Tuning a nanobody against a bacterial recombinase

The target is a recombinase family protein from Amycolatopsis magusensis: MQSPPCKQAFGYLQVKADSPDEVVQQTEHALREFAADHDLQLTDLFFDDGTGSRQAFDAMVIELQQQRTTHVLVPSMRHFARNPLLQNMMLDRLRHAADAQVLELFDEETS

The starting nanobody is: DVQLVESGGGLVQPGGSLRLSCAASESIFRSYFMAWYRQGPGEQRELVAVIMSNGKTNYADSVKGRFTISRDNAKNMVYLLMSNLRPEDTAVYYCNREERDPWGQGTQVTVSS

In silico complex, binder last:
């Protein structure tokens, strides 16, 4: 019996100052379950603090490159940005800089 | 806190050029995607151009090929070079960090018909 490969994945979450703790915890749990269901190991979480700073995103790109990790998990693209133009630019950067793909827990609800 | 000061607006003839400037706080500038927005009379603000922290840019279809966004991280400045201006480009122009408070006062661009 052959096990599927265990690939690493990073998670990216926007957590604003007014986000309820239980919602954040439920979201983190959902990402870990999603990863496990897809034979991925969620190894790092990056938190966007909702202030507009992209320090967490930029740090994630660097770490993806250094660890050669090619999977990023988000609840939805709204955790990157609200504007589709910016969402697409962030996806393009992940693809070109780190050869990384983004998986959404709710990808059928992108619009 | 971030303070944004837009400048460089004015009255210009159709087909003319104008360069807008935005000064921002040094402590946050490098880590932010910066963008220019515009708001015409009775309209919602619309994103015009964006520049990522790594310098990559994108534009609304209505301004592609005519507008160029750039940034100077050493001076904490963002610029919008506007060429081949049209009357429909008339608006108050704002720079911002992805539609987040606070907004600056903006700078008026008027393209005479």
């Amino acid at each position: 019996m052959q096990s599927p490969p265990c690939k690493q994945a990073f998670g990216y979450l926007q957590v604003k100052a007014d986000s309820p703790d239980e919602v954040v915890q439920q979201t983190e749990h959902a990402l870990r379950e999603f990863a496990a269901d897809h034979d991925l190991q969620l190894t790092d979480l990056f938190f966007d603090d909702g202030t507009g700073s992209r320090q967490a995103f930029d740090a994630m790109v660097i770490e993806l490159q250094q660890q050669r990790t090619t999977h990023v998990l988000v609840p939805s693209m709204r955790h990157f940005a609200r504007n589709p133009l910016l969402q697409n630019m962030m996806l393009d950067r992940l693809r070109h800089a780190a050869d990384a793909q983004v998986l959404e827990l709710f990808d059928e609800e992108t619009s | 806190d971030v303070q944004l000061v837009e400048s460089g607006g004015g009255l210009v003839q159709p087909g003319g050029s104008l360069r807008l400037s935005c000064a921002a706080s040094e402590s946050i500038f490098r880590s932010y995607f910066m963008a220019w927005y515009r708001q015409g009379p009775g309209e919602q603000r619309e994103l015009v151009a964006v520049i990522m922290s790594n310098g990559k840019t994108n534009y609304a279809d209505s301004v592609k090929g005519r507008f160029t966004i750039s940034r100077d991280n050493a001076k904490n400045m963002v610029y919008l070079l506007m060429s081949n201006l049209r009357p429909e480009d008339t608006a108050v122009y704002y720079c911002n960090r992805e539609e987040r408070d606070p907004w600056g006062q903006g700078t008026q661009v008027t393209v005479s018909s």

The structures and outcomes here are computed predictions that no experiment has checked. Numbering is sequential along each chain, with no antibody scheme.

The binder's CDR1 lies along a target loop around S53 and R54. Its F33 and CDR2 cover a greasy helical patch formed by target L85, L86, M89 and M90, while CDR3 reaches target G50 to R54. Mutations are always in the binder, and each variant is compared with the baseline, the best design so far.

1. Problem: Binder S53, in CDR2, hydrogen-bonds to target D58. What does S53N do to predicted affinity? Solution: Raises it, so S53N joins the baseline. The longer amide bonds to both target D58 and R93, probably helped by being both donor and acceptor.

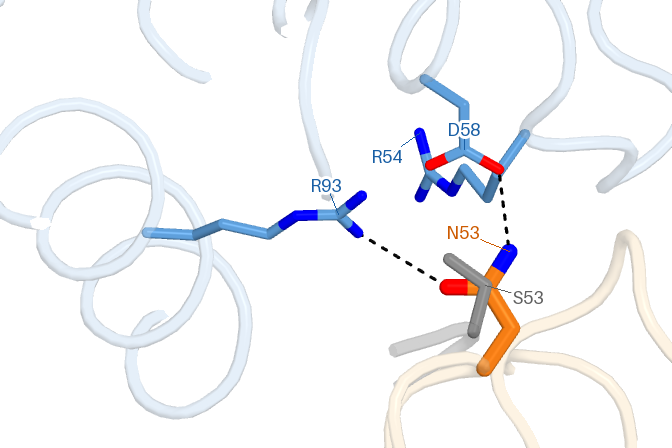
S53N (old side chain gray, new orange) beside target R54, D58 and R93 (blue). Here and below, any dashes link polar atoms that lie close in one sampled model; the text follows the consensus of the predictions, so the two can differ.

2. Problem: Binder E99, in CDR3, grazes target R82 and N83. The claim is that E99D binds better; do you agree? Solution: Disagree; it is predicted to be about equal, and the baseline stays. D99 gains a backbone hydrogen bond to target R82, apparently worth little here.

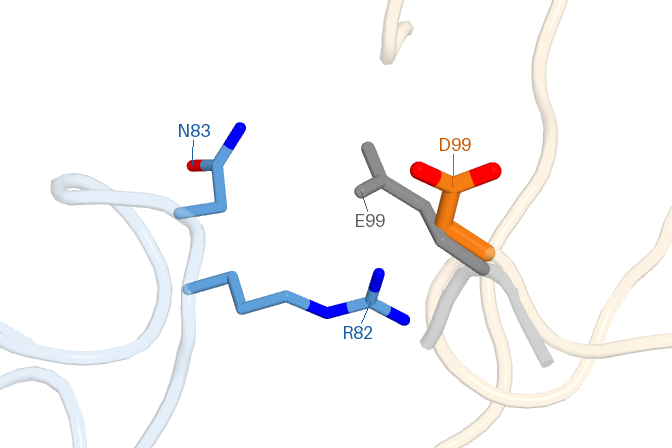
E99D beside target R82 and N83.

3. Problem: Binder T57 skims target M89, while E98 salt-bridges target R54 and touches L86. Would T57L/E98V be a step backward? Solution: Yes, predicted binding worsens greatly. The model cannot place this variant reliably, so no contacts explain why.

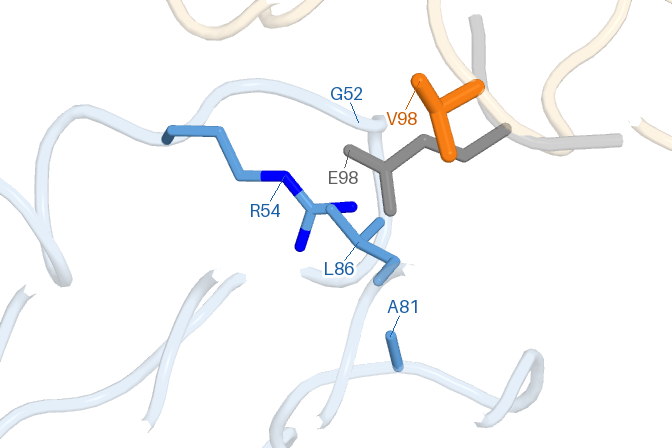
E98V beside target G52, R54, A81 and L86.

4. Problem: Binder K56 brushes target M89, and E99 grazes target R82 and N83. I can only afford improvements; does K56P/E99D qualify? Solution: It qualifies; predicted binding rises, and both mutations stay. D99 bonds through its backbone to target R82, and binder V50 reaches target L86. Since E99D alone was neutral, proline or the pairing likely helps, perhaps by stiffening CDR2.

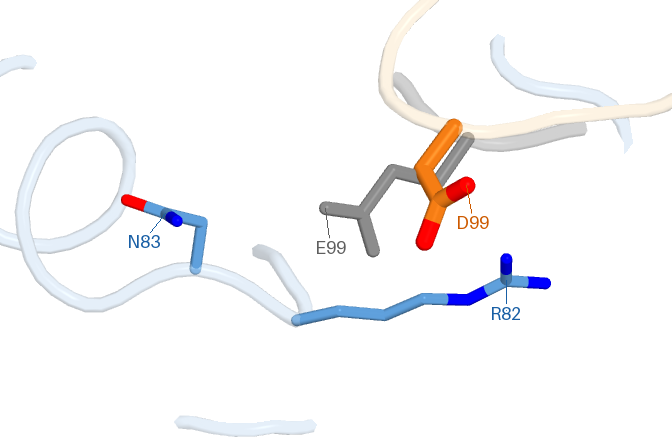
E99D beside target R82 and N83.

5. Problem: Binder Y32 rests on target G52 and S53, N58 on target L85 and M89, and E98 pairs with target R54. What does Y32T/N58E/E98P do to affinity? Solution: Raises it in the model, and all three are kept. T32 hydrogen-bonds to target D58 and the backbone of S53 and R54. P98's backbone bonds to target R54, and E58 retains target M89. Binder R97 now bonds to target T51, and D99 salt-bridges target R54 and R82. The smaller threonine may let the loops settle closer, though no mutation is isolated.

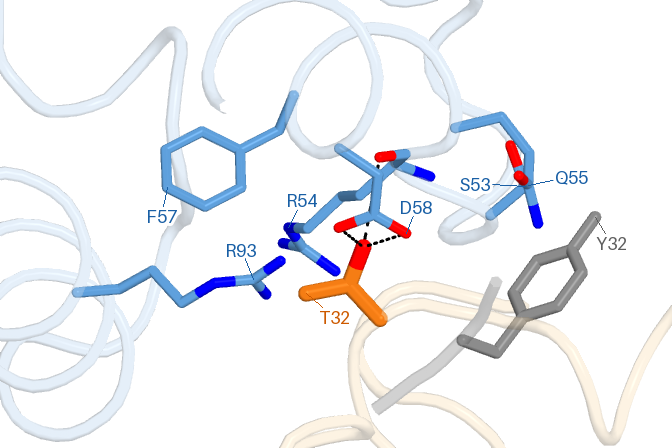
Y32T near target S53, R54 and D58, with the old binder laid onto the new pose.

6. Problem: Binder D99 pairs with target R54 and R82. Would you agree that D99F binds better? Solution: Disagree; it is predicted to bind far worse. No dependable pose emerges, but phenylalanine presumably cannot replace a carboxylate between two arginines.

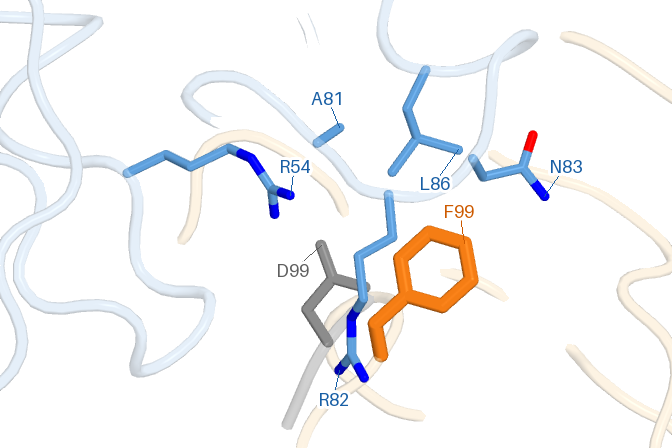
D99F near target R54 and R82, laid onto the earlier pose.

7. Problem: Binder T32 bonds to target D58 and the loop backbone, M52 touches target M89, M90 and R93, and P56 skims target M89. Is T32V/M52I/P56V a step backward? Solution: Yes, a large one in the prediction. V32, lacking a hydroxyl, loses the bonds to target R54 and D58, while I52 reaches only target M89. Either loss could matter.

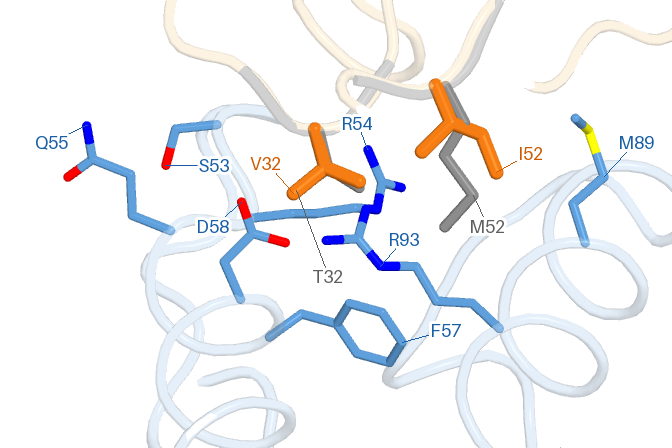
T32V and M52I near target R54, D58, M89 and R93.

8. Problem: Binder V50 touches target M89, and R97 bonds to target T51. With a budget only for gains, does V50I/R97H qualify? Solution: It doesn't; predicted binding falls sharply. I50 adds target L85 and L86, but H97 trades target T51 for a backbone bond to G52. Histidine may be too short.

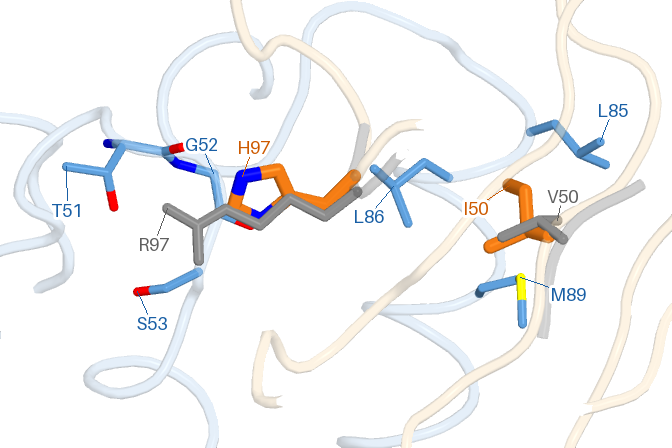
R97H and V50I near target T51, G52, L85, L86 and M89.

9. Problem: Binder R30 grazes target Q55, and N53 bridges target D58 and R93. How does R30S/N53E affect affinity? Solution: It lowers predicted affinity. Neither new residue holds a steady contact, and binder T32 loses its bonds to the target backbone. Target D58 plausibly repels the glutamate.

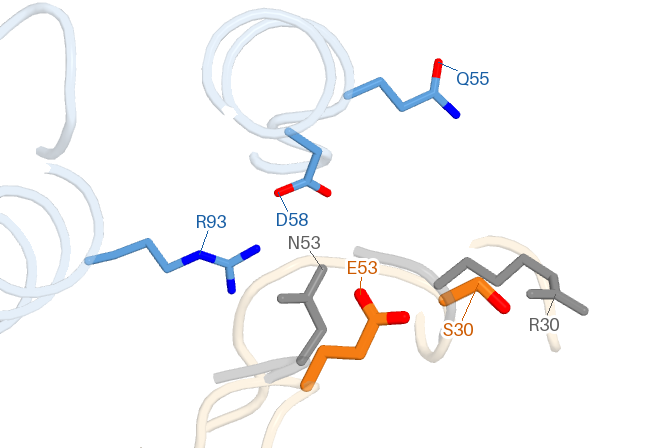
N53E and R30S near target Q55, D58 and R93.

10. Problem: Binder T32 bonds to target R54 and D58, and R97 to target T51. Someone claims T32I/R97K is the better binder; do you agree? Solution: Disagree; modelled binding is far worse. I32 adds contact with target F57, but all those bonds vanish. Neither similar branching nor equal charge seems to replace them.

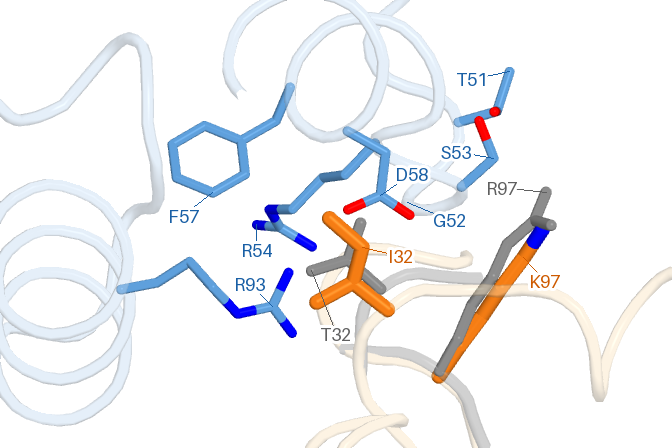
T32I and R97K near target T51, R54, F57 and D58.

11. Problem: Binder S31 leans on target S53, and R100 skims target T51. Would S31Q/R100G set the binder back? Solution: Yes, predicted binding worsens greatly. Both new residues only graze the loop, and binder M52 leaves target M89 and M90, suggesting that the whole binder shifts.

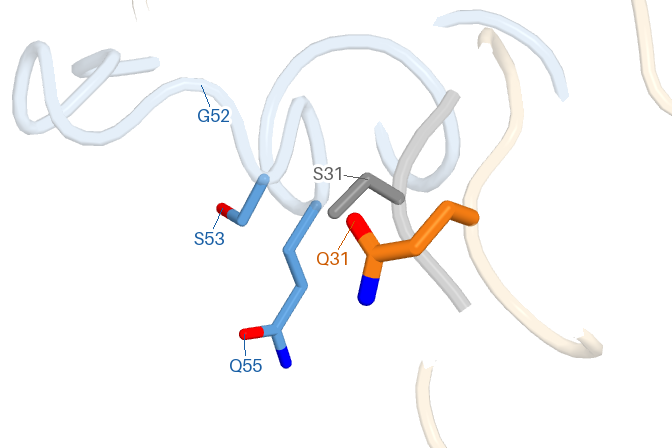
S31Q beside target G52, S53 and Q55.

12. Problem: Binder N54, in CDR2, only brushes target R93. If I fund only improvements, does N54Y qualify? Solution: It doesn't; predicted binding drops steeply. Tyrosine lies against target R93 and bonds to it, but binder M52 loses target M90 and R97 loses a bond to target T51. The bulky ring may displace more valuable contacts.

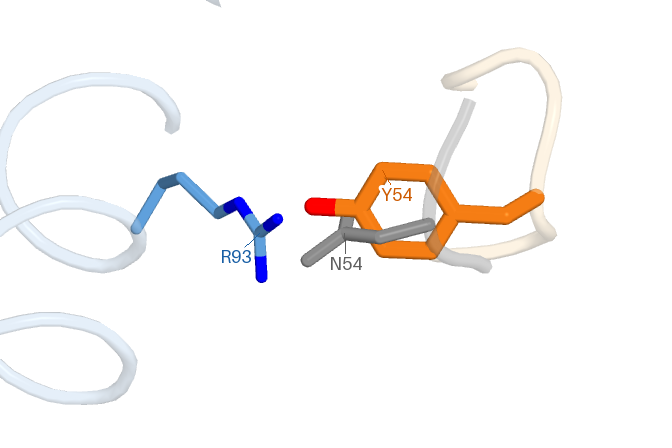
N54Y beside target R93.

13. Problem: Binder S31 touches target S53, and R97 bonds to target T51. What does S31T/R97L do to affinity? Solution: Lowers it greatly in the model. T31 bonds to target S53 and R54, but binder T32 loses its bonds to their backbone, and L97 only skims the loop. The new bonds apparently cannot compensate.

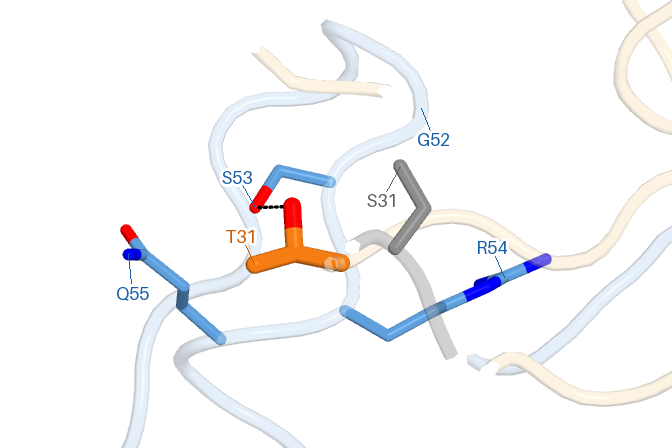
S31T beside target G52, S53, R54 and Q55.

14. Problem: Binder E58 touches target M89, D99 pairs with target R54 and R82, and R100 grazes target T51. Do you agree that E58D/D99Y/R100Y binds better? Solution: Disagree; it is expected to bind far worse. Y99 touches target R54, A81 and L86 and bonds to the backbone of R82 and N83. As with D99F, losing the salt bridges is a likely cost.

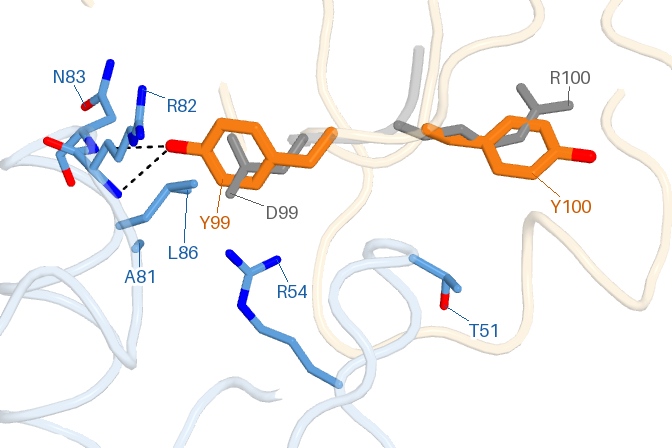
D99Y and R100Y near target T51, R54, R82 and L86.

15. Problem: Binder S31 touches target S53, T32 bonds to target R54 and D58, and P98 to target R54. Is S31A/T32R/P98V a step backward? Solution: Yes, predicted binding is much worse. The placement is uncertain, though arginine may be too large for threonine's niche.

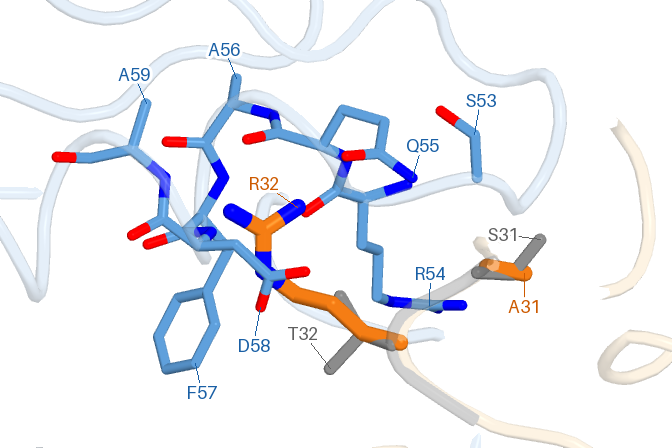
T32R and S31A near target S53, R54 and D58, laid onto the earlier pose.

16. Problem: Binder N54 brushes target R93, R97 bonds to target T51, and D99 pairs with target R54 and R82. Does N54F/R97K/D99R earn a place in a budget for gains? Solution: It doesn't; predicted binding plunges, with no trustworthy pose. R99 would face two like charges, a plausible contributor.

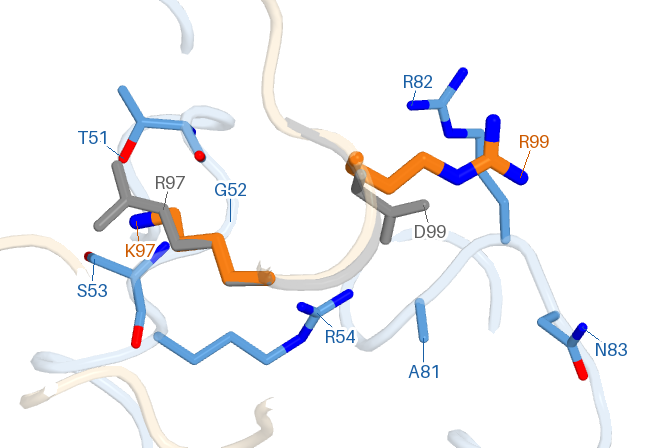
D99R and R97K near target T51, R54 and R82, laid onto the earlier pose.

17. Problem: Binder S31 touches target S53, N53 bridges target D58 and R93, and R97 bonds to target T51. What does S31R/N53T/R97S do to affinity? Solution: Lowers it in the prediction. T53 holds no steady contact, and S97 only grazes target G52. R31 bonds to the backbone of target T51 and G52, perhaps partly replacing the lost arginine.

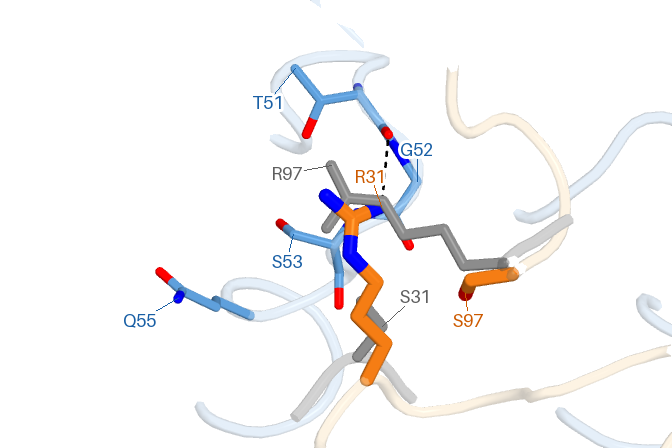
S31R and R97S near target T51, G52, S53 and Q55.

The best design is variant 5, carrying Y32T/S53N/K56P/N58E/E98P/E99D. It has a confidently modelled interface and is predicted to bind far better than the start: DVQLVESGGGLVQPGGSLRLSCAASESIFRSTFMAWYRQGPGEQRELVAVIMNNGPTEYADSVKGRFTISRDNAKNMVYLLMSNLRPEDTAVYYCNRPDRDPWGQGTQVTVSS

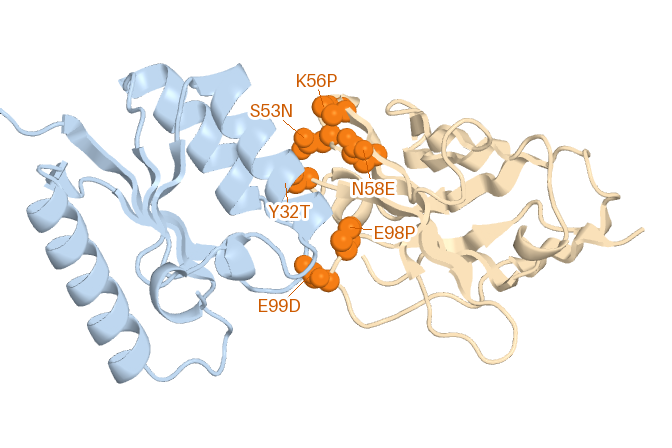
The final complex, with the target pale blue, the binder pale orange and changed side chains as orange spheres.

Against this target, the predictions favor a hydrophobic center with precise polar contacts around it. Binder F33, V50 and M52 cover the patch at target L86, M89 and M90. A small hydroxyl at binder 32 ties target D58 to the neighboring loop, and an amide at 53 bridges target D58 and R93. Arginine at 97 holds target T51, while aspartate at 99 meets target R54 and R82. Prolines suit binder 56 and 98, although these, like the preferences at 32 and 97, come from combined mutations.

The predictions discourage aromatic or positive residues at binder 99, a large ring at 54, an acid at 53, and replacing T32 or R97. Extra contacts tend not to pay when they disturb this network.